Researcher: The target is a bacterial hydrogenase maturation protease.

Target sequence: MGRQGNRVLIIGYGNPGRLDDGLGPEFAARMEKLNLEGVTVDSNYQLAVEDAAAIAEHDFVIFADADTAGAEPFHFEAVVPRSHMSFSSHSISADALMAMAEDLLNSRAEAYMLGIRGYEFNQFGERISPKALENLDSALDFMKQALEDCNFENYVTRNTAENR

Starting antibody Fv, numbered sequentially along each chain: VH: QVQLVQSGAEVKKPGSSVKVSCKASGYYFGFFDTNWVRQAPGQGLEWMGRVLPVLREIDYAEKFKKRVTITADKSTSTAYMELSSLRSEDTAVYYCARFSLGSDKEHYWGQGTLVTVSS VL: EIVLTQSPDFQSVTPKEKVTITCSANSAVFMLYWYQQKPDQSPKLWVHGATNLMSGVPSRFSGSGSGTDFTLTINSLEAEDAATYYCHHEDDDSSTFGGGTKVEIK

Modelled complex:
């Protein structure tokens, strides 16, 4: 095995009470039920500074979130650690969180974003739309495959390189 | 295991100050808010404020903002709440707590510190 | 600033009857919690995310609502459920509790 460990952290985040914004937590719930060795699953309403502590204990971090406008069924891209001026202790982006974990906790974790395409947001409700559920199923199958070898860089969506 | 252990009960005179400590263990203290909540006898819970040590970020409830000072010492994993200009109405149990923000995980509370203000 | 208003302040309820507790916010909230507190004890987290029971909470409890109006229900009151219940919300600047609802066995 050419890597140090396979400690993988999955953080699914979003608001289950806001329709398709529940995609992240639902993804996390379904992944947790698989009981995969070496995989820790967290379900959050939003990312917070406290998540840096968990990140620092893992080799890979997979963020899962609803995507309002991205490619169907989902996209998968690397998260590059970057400090941002516009975050608070209780609302932090994935790239800022990774920068914090690296700078303050010496995290070496490699992080990726799984953006699952959703359609219905801005209303209260715990229902995920039928099309978003199809995208969720696709994302689950994808992640199960990617976790077999943990070579996540090989699974990055090609369109991501065009936005650099 | 996560633990929050508070300093012991205190009896104070009106006009004085009290400083309650909360020693945390079992987690990365600096990366979590430590919240302060009080409860007067027979009354509800009142949030007083919180500190996030790693960012040196402190939020105060408006009601207490002028009389409360919240601090943290990362080297001892200890948070402090100091309430000044004490009045009889400040008689309460004072709790420190770690709430799990952005997560559906457990919330942890200290055992509480009774502060009695009497003349 | 978010204000949480609980109703009623107090209920005395016959065993096995239904208990309904409401919590109204003056503006939309996302992270709404319910706590149970018994005399001389620290509060215990009972419901997270408005609807999700914490581990070990009996299924006779349920949480519902979103936005500004939330409800905690005990479908068939048991003696051990006599307690004070608080709703709780957090945001970037503050944390807020409702005034509490004391539930007693009649």

Modeller: All structures and binding outcomes here are computed predictions, not measurements.

Researcher: What does VH Asp33→Tyr do? The aspartate hydrogen-bonds to target His90.

Modeller: It is predicted to improve binding and becomes the baseline. Tyrosine only grazes His90, but the VH Leu101 and Gly102 backbones gain hydrogen bonds to target Asn44 and Glu50, respectively. Other contacts disappear, so any benefit probably comes from the loops resettling.

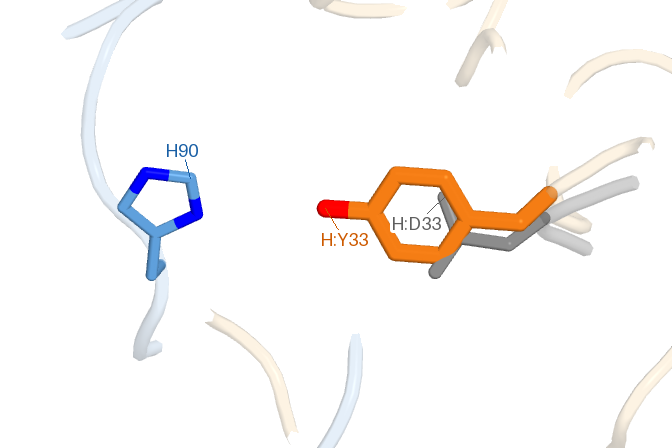
VH Asp33→Tyr beside target His90, with the old side chain gray, the new orange and target residues blue. These views use one predicted model apiece and draw its polar contacts as dashes; the text goes by what most predictions agree on, which may be fewer bonds.

Researcher: And VH Ser100→Gly + Ser103→Asn + Lys105→Asn?

Modeller: Ser100 brushes target Glu50, Ser103 bonds to target Asp42 and Asp51, and Lys105 to the target's Ser43 backbone. Predicted affinity falls sharply. Neither asparagine keeps those hydrogen bonds, which probably loosens CDR-H3, the third VH binding loop.

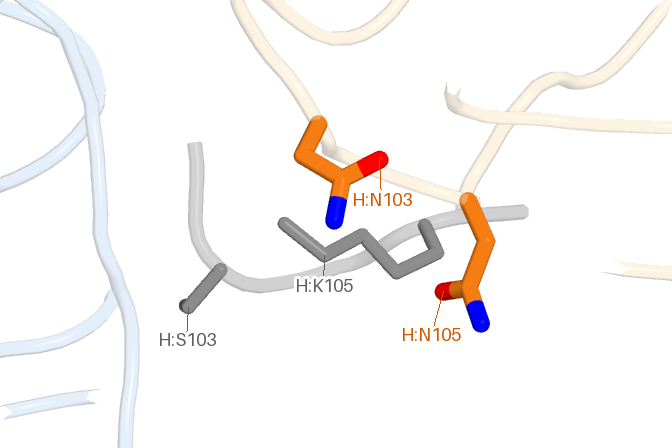
VH Ser103→Asn + Lys105→Asn, with the old binder overlaid on the new pose.

Researcher: What about VH Phe31→Ala + Leu101→Phe + Gly102→Lys + VL Phe30→Leu?

Modeller: Phe31 rests against target Ala52, Met100, Leu104 and Leu105. The Leu101 and Gly102 backbones bond to target Asn44 and Glu50, and Phe30 meets target Tyr45. The modelled interaction gets much weaker. Lysine forms salt bridges with target Asp42 and Asp51, apparently too little to offset the lost packing at VH 31 and lost bonds from VH Ser103.

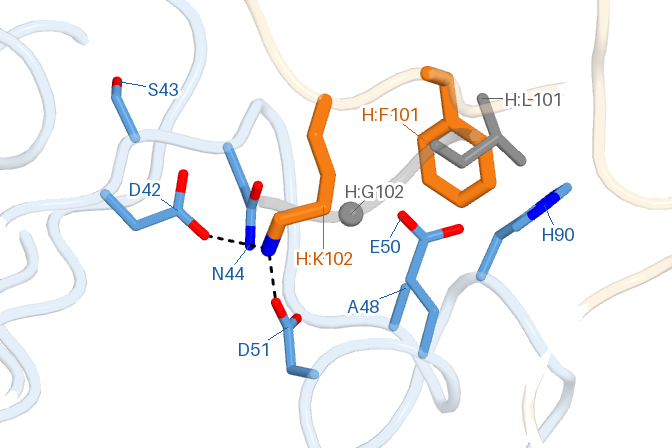
VH Gly102→Lys + Leu101→Phe near target Asp42, Ala48 and Asp51.

Researcher: How does VH Phe32→Val + Leu52→Ile + Gly102→Arg fare?

Modeller: Phe32 covers target Glu50 and Ala53, Leu52 skims target Val49, and Gly102 makes its backbone bonds. This variant is expected to hurt badly. Arginine pairs with target Asp42, but VH Ser103 loses its hold there and valine hardly reaches Glu50. A long side chain at VH 102 may displace its neighbour.

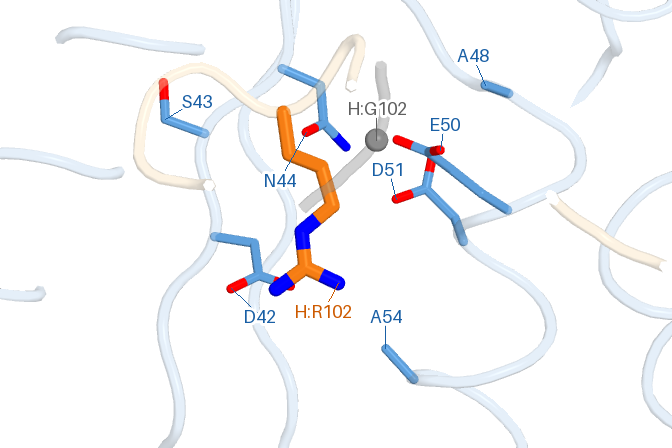
VH Gly102→Arg near target Asp42 and Asn44.

Researcher: Take VH Phe32→Trp + Tyr33→Phe + Leu52→Asp + Ser100→Leu.

Modeller: Phe32 lies on target Glu50 and Ala53, while the others lightly touch target His90, Val49 and Glu50, respectively. It is predicted to impair binding severely. No reliable pose emerges, so contacts cannot explain why.

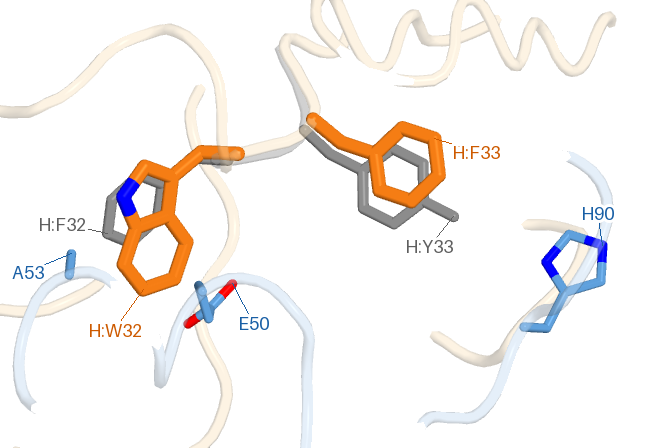
VH Phe32→Trp + Tyr33→Phe overlaid on the earlier pose, near target Glu50, Ala53 and His90.

Researcher: What happens with VH Leu55→Ile + Glu57→Lys + Ser100→Asn + Gly102→Glu?

Modeller: Leu55 contacts target Phe87, Glu57 grazes target Ser88 and Ser89, and Ser100 and Gly102 adjoin target Glu50. Predicted affinity falls. Isoleucine keeps Phe87, but the new glutamate sits near target Asp51, and VH Asp104 approaches target Glu32. Repulsion between these acids plausibly contributes.

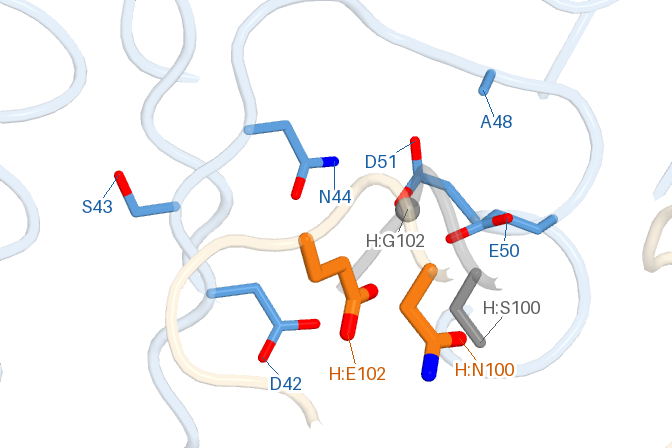
VH Gly102→Glu + Ser100→Asn near target Asn44, Glu50 and Asp51.

Researcher: And VH Tyr33→Ala + Asp104→Leu + VL Asp92→Glu?

Modeller: Tyr33 and Asp92 touch target His90, the former only faintly, and Asp104 skims target Glu50. Predicted binding is essentially unchanged, so the baseline stays. Leucine settles against target Glu32, Val41 and Asp42, and glutamate bonds to target Gln46. Several CDR-H3 hydrogen bonds vanish, perhaps cancelling those gains.

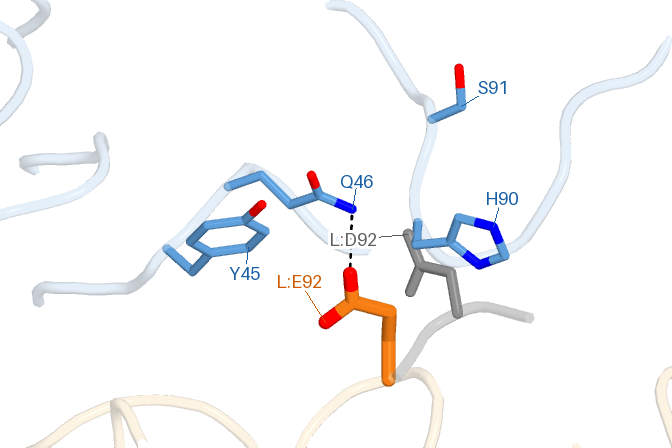
VL Asp92→Glu near target Gln46 and His90.

Researcher: What of VH Tyr28→Met + Phe32→His + Val54→Phe + VL Phe30→Leu?

Modeller: Tyr28 contacts target Ala53, Leu105 and Glu57, and Phe32 shares Ala53. Val54 brushes target Val49 and Leu104, and Phe30 meets target Tyr45. The modelled interaction gets far weaker. Lost aromatic packing might be responsible, but the pose is too uncertain to tell.

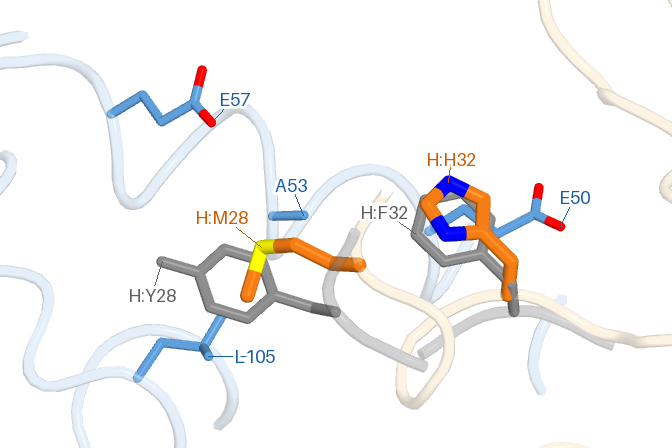
VH Tyr28→Met + Phe32→His with target Glu50, Ala53, Glu57 and Leu105.

Researcher: Consider VH Phe32→Leu + Glu57→Phe + Ser100→Thr + VL Asp93→Arg.

Modeller: Phe32 and, lightly, Ser100 touch target Glu50, Glu57 grazes target Ser88 and Ser89, and Asp93 has no lasting partner. Predicted affinity drops steeply. The variant cannot be placed with confidence, leaving the cause open.

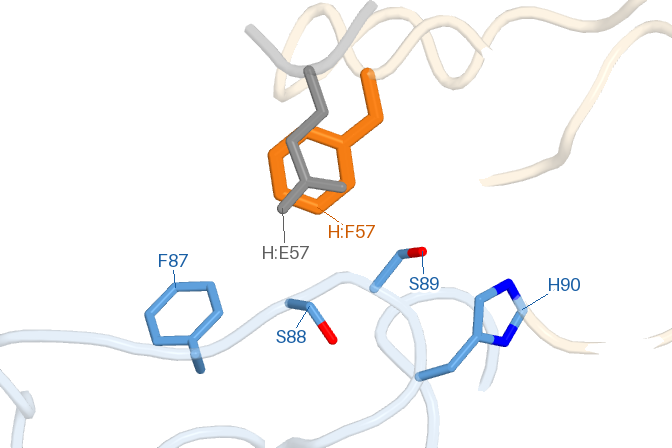
VH Glu57→Phe near target Ser88 and Ser89.

Researcher: How about VH Phe31→Val + Gly102→Ser + Ser103→Lys + Asp104→Leu?

Modeller: Phe31 occupies the hydrophobic patch around target Met100. Gly102 bonds to target Asn44 and Glu50, Ser103 to target Asp42 and Asp51, and Asp104 skims Glu50. The modelled interaction gets stronger, making this the baseline.

Valine meets target Val49 and forms a backbone bond with Glu50. Serine bonds to Asp42 and Asn44, lysine pairs with target Glu32, and leucine lies against target Val41 and Asp42. Trading an acid for a base probably suits this acidic surface, though no single mutation can take the credit.

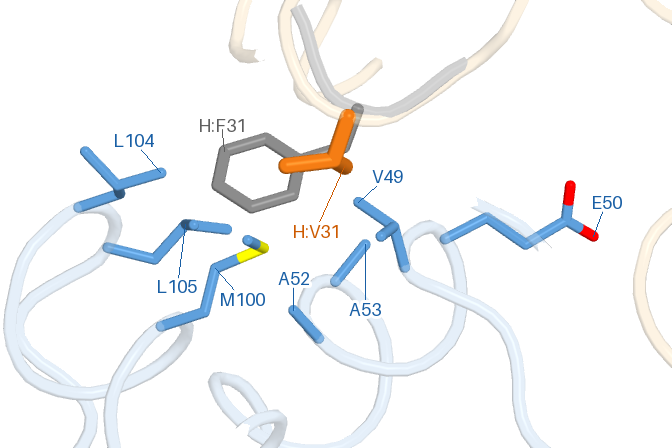
VH Phe31→Val near target Val49, Glu50 and Met100.

Researcher: What does VH Leu55→Phe do alone?

Modeller: Leucine rests on target Phe87 and Ser88. The mutation is expected to hurt. The ring turns to target Val49 and Met100, while VH Ser102 loses target Asp42 and VH Lys103 loses its salt bridge. Those distant losses may outweigh the new packing.

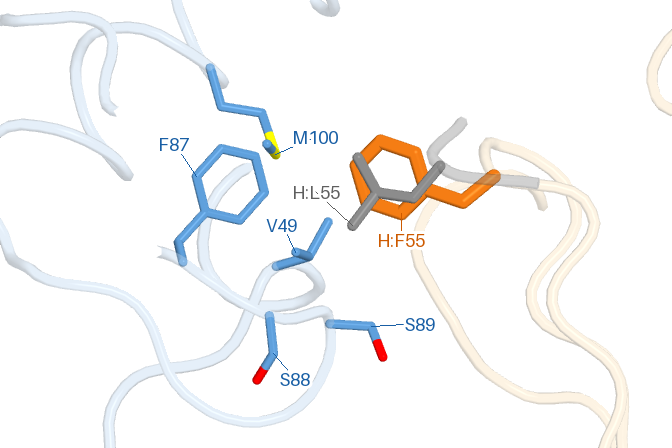
VH Leu55→Phe among target Val49, Phe87, Ser88 and Met100.

Researcher: And VH Leu52→Thr + Glu57→Gln + Lys103→Tyr?

Modeller: Leu52 contacts target Val49 and Ser89, Glu57 brushes the Ser89 loop, and Lys103 pairs with target Glu32. Predicted affinity falls a long way. Tyrosine finds target Pro16 and Ser43 but cannot form a salt bridge, and threonine gives up Val49. Both losses probably matter.

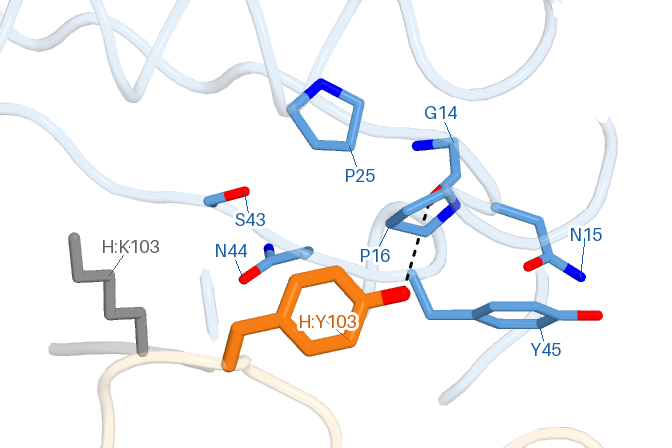
VH Lys103→Tyr near target Pro16 and Ser43.

Researcher: What about VH Leu55→Phe + Leu101→Arg + VL Met31→Tyr?

Modeller: These residues touch target Phe87 and Ser88, His90, and Tyr45, respectively. The variant is predicted to improve binding and becomes the baseline. Phenylalanine now spans target Val49, Ser88, Ser89 and Met100, tyrosine lies against Tyr45, and arginine only grazes target Asn44, Gln46 and Glu50. Since Leu55→Phe alone is predicted to hurt, the gain appears to need one or both companions, perhaps through aromatic packing or added positive charge.

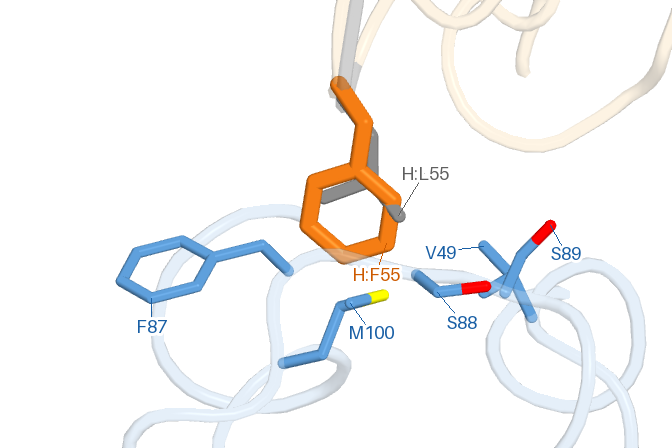
VH Leu55→Phe with target Val49, Ser88, Ser89 and Met100.

Researcher: How does VH Tyr28→Trp + Leu52→Val + Ser100→Asn + Leu104→Phe fare?

Modeller: Tyr28 contacts target Leu105, Leu52 target Val49, and Leu104 target Thr40 and Asp42, while Ser100 bonds to target Glu50. The modelled interaction weakens greatly. Tryptophan adds target Ala53, but the other three retain only glancing contacts, suggesting a poorer fit.

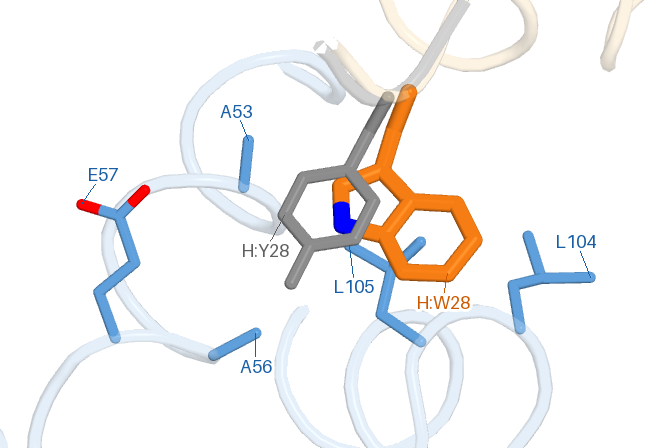
VH Tyr28→Trp near target Ala53 and Leu105.

Researcher: Take VH Val31→Ile + Phe32→Leu + VL Phe30→Ile + Tyr31→Phe.

Modeller: The VH pair covers target Val49, Glu50 and Ala53, and both VL rings meet target Tyr45. It is predicted to impair binding. VH Ile31 gains packing but loses the backbone bond to Glu50, VH Leu32 gives up Ala53, and VL Phe31 leaves Tyr45. Any of these could contribute.

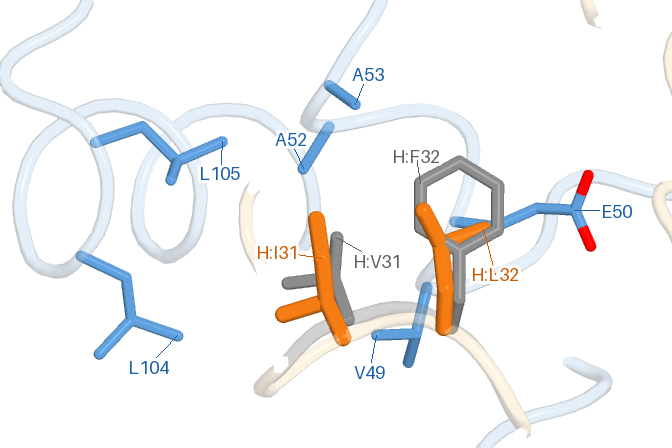
VH Val31→Ile + Phe32→Leu near target Val49, Glu50 and Ala53.

Researcher: And VH Leu104→Pro?

Modeller: Leucine sits against target Thr40 and Asp42. Predicted affinity falls. Proline makes no lasting contact, and VH Ser102 loses its bond to Asp42. The rigid ring probably reshapes the loop as well as shortening its reach.

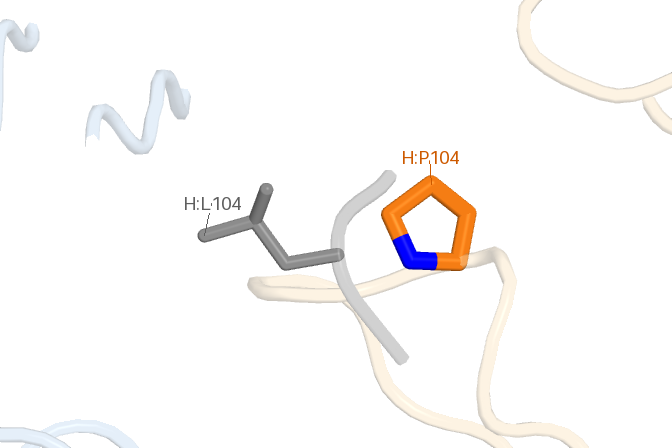
VH Leu104→Pro, with the old binder overlaid on the new pose.

Researcher: Which design comes out best overall?

Modeller: The one carrying VH Phe31→Val + Asp33→Tyr + Leu55→Phe + Leu101→Arg + Gly102→Ser + Ser103→Lys + Asp104→Leu + VL Met31→Tyr. Its predicted binding is far stronger than the starting design's, with a confidently modelled interface.

Final sequence: VH: QVQLVQSGAEVKKPGSSVKVSCKASGYYFGVFYTNWVRQAPGQGLEWMGRVLPVFREIDYAEKFKKRVTITADKSTSTAYMELSSLRSEDTAVYYCARFSRSKLKEHYWGQGTLVTVSS VL: EIVLTQSPDFQSVTPKEKVTITCSANSAVFYLYWYQQKPDQSPKLWVHGATNLMSGVPSRFSGSGSGTDFTLTINSLEAEDAATYYCHHEDDDSSTFGGGTKVEIK

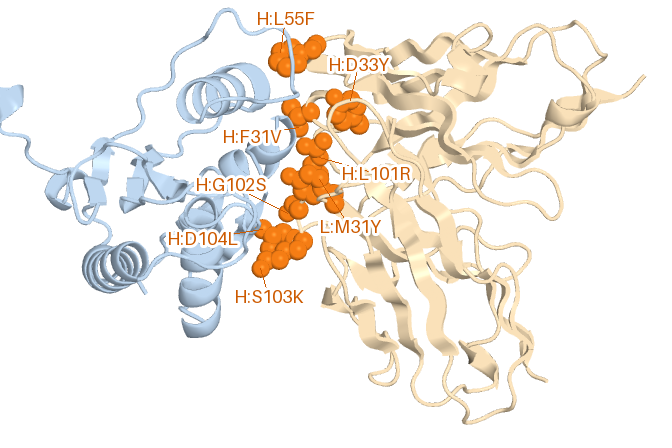
The whole final complex, with the target pale blue, the binder pale orange and changed side chains as orange spheres.

Researcher: What does this target want from a binder?

Modeller: The predictions favor a CDR-H3 that complements its acids: small hydrogen-bonding serines at VH 100 and 102 for target Glu50 and Asp42, and lysines at VH 103 and 105 for target Glu32 and Glu57. Leucine at VH 104 supplies packing on target Thr40 and Asp42.

They also favor hydrophobic VH Val31 and Leu52 on target Val49, VH Phe32 over target Glu50 and Ala53, and VH Tyr28 on target Leu105. Aromatic VL Phe30 and Tyr31 meet target Tyr45, while VH Tyr33, VH Glu57 and VL Asp92 hydrogen-bond to the loop holding target Ser89 and His90. Phenylalanine at VH 55 is favored only alongside its companion mutations.

They argue against proline at VH 104, long charged side chains at VH 102, and replacing VH Phe32 or Ser100. Apart from the proline, those warnings come from combined mutations, so each position's share remains uncertain.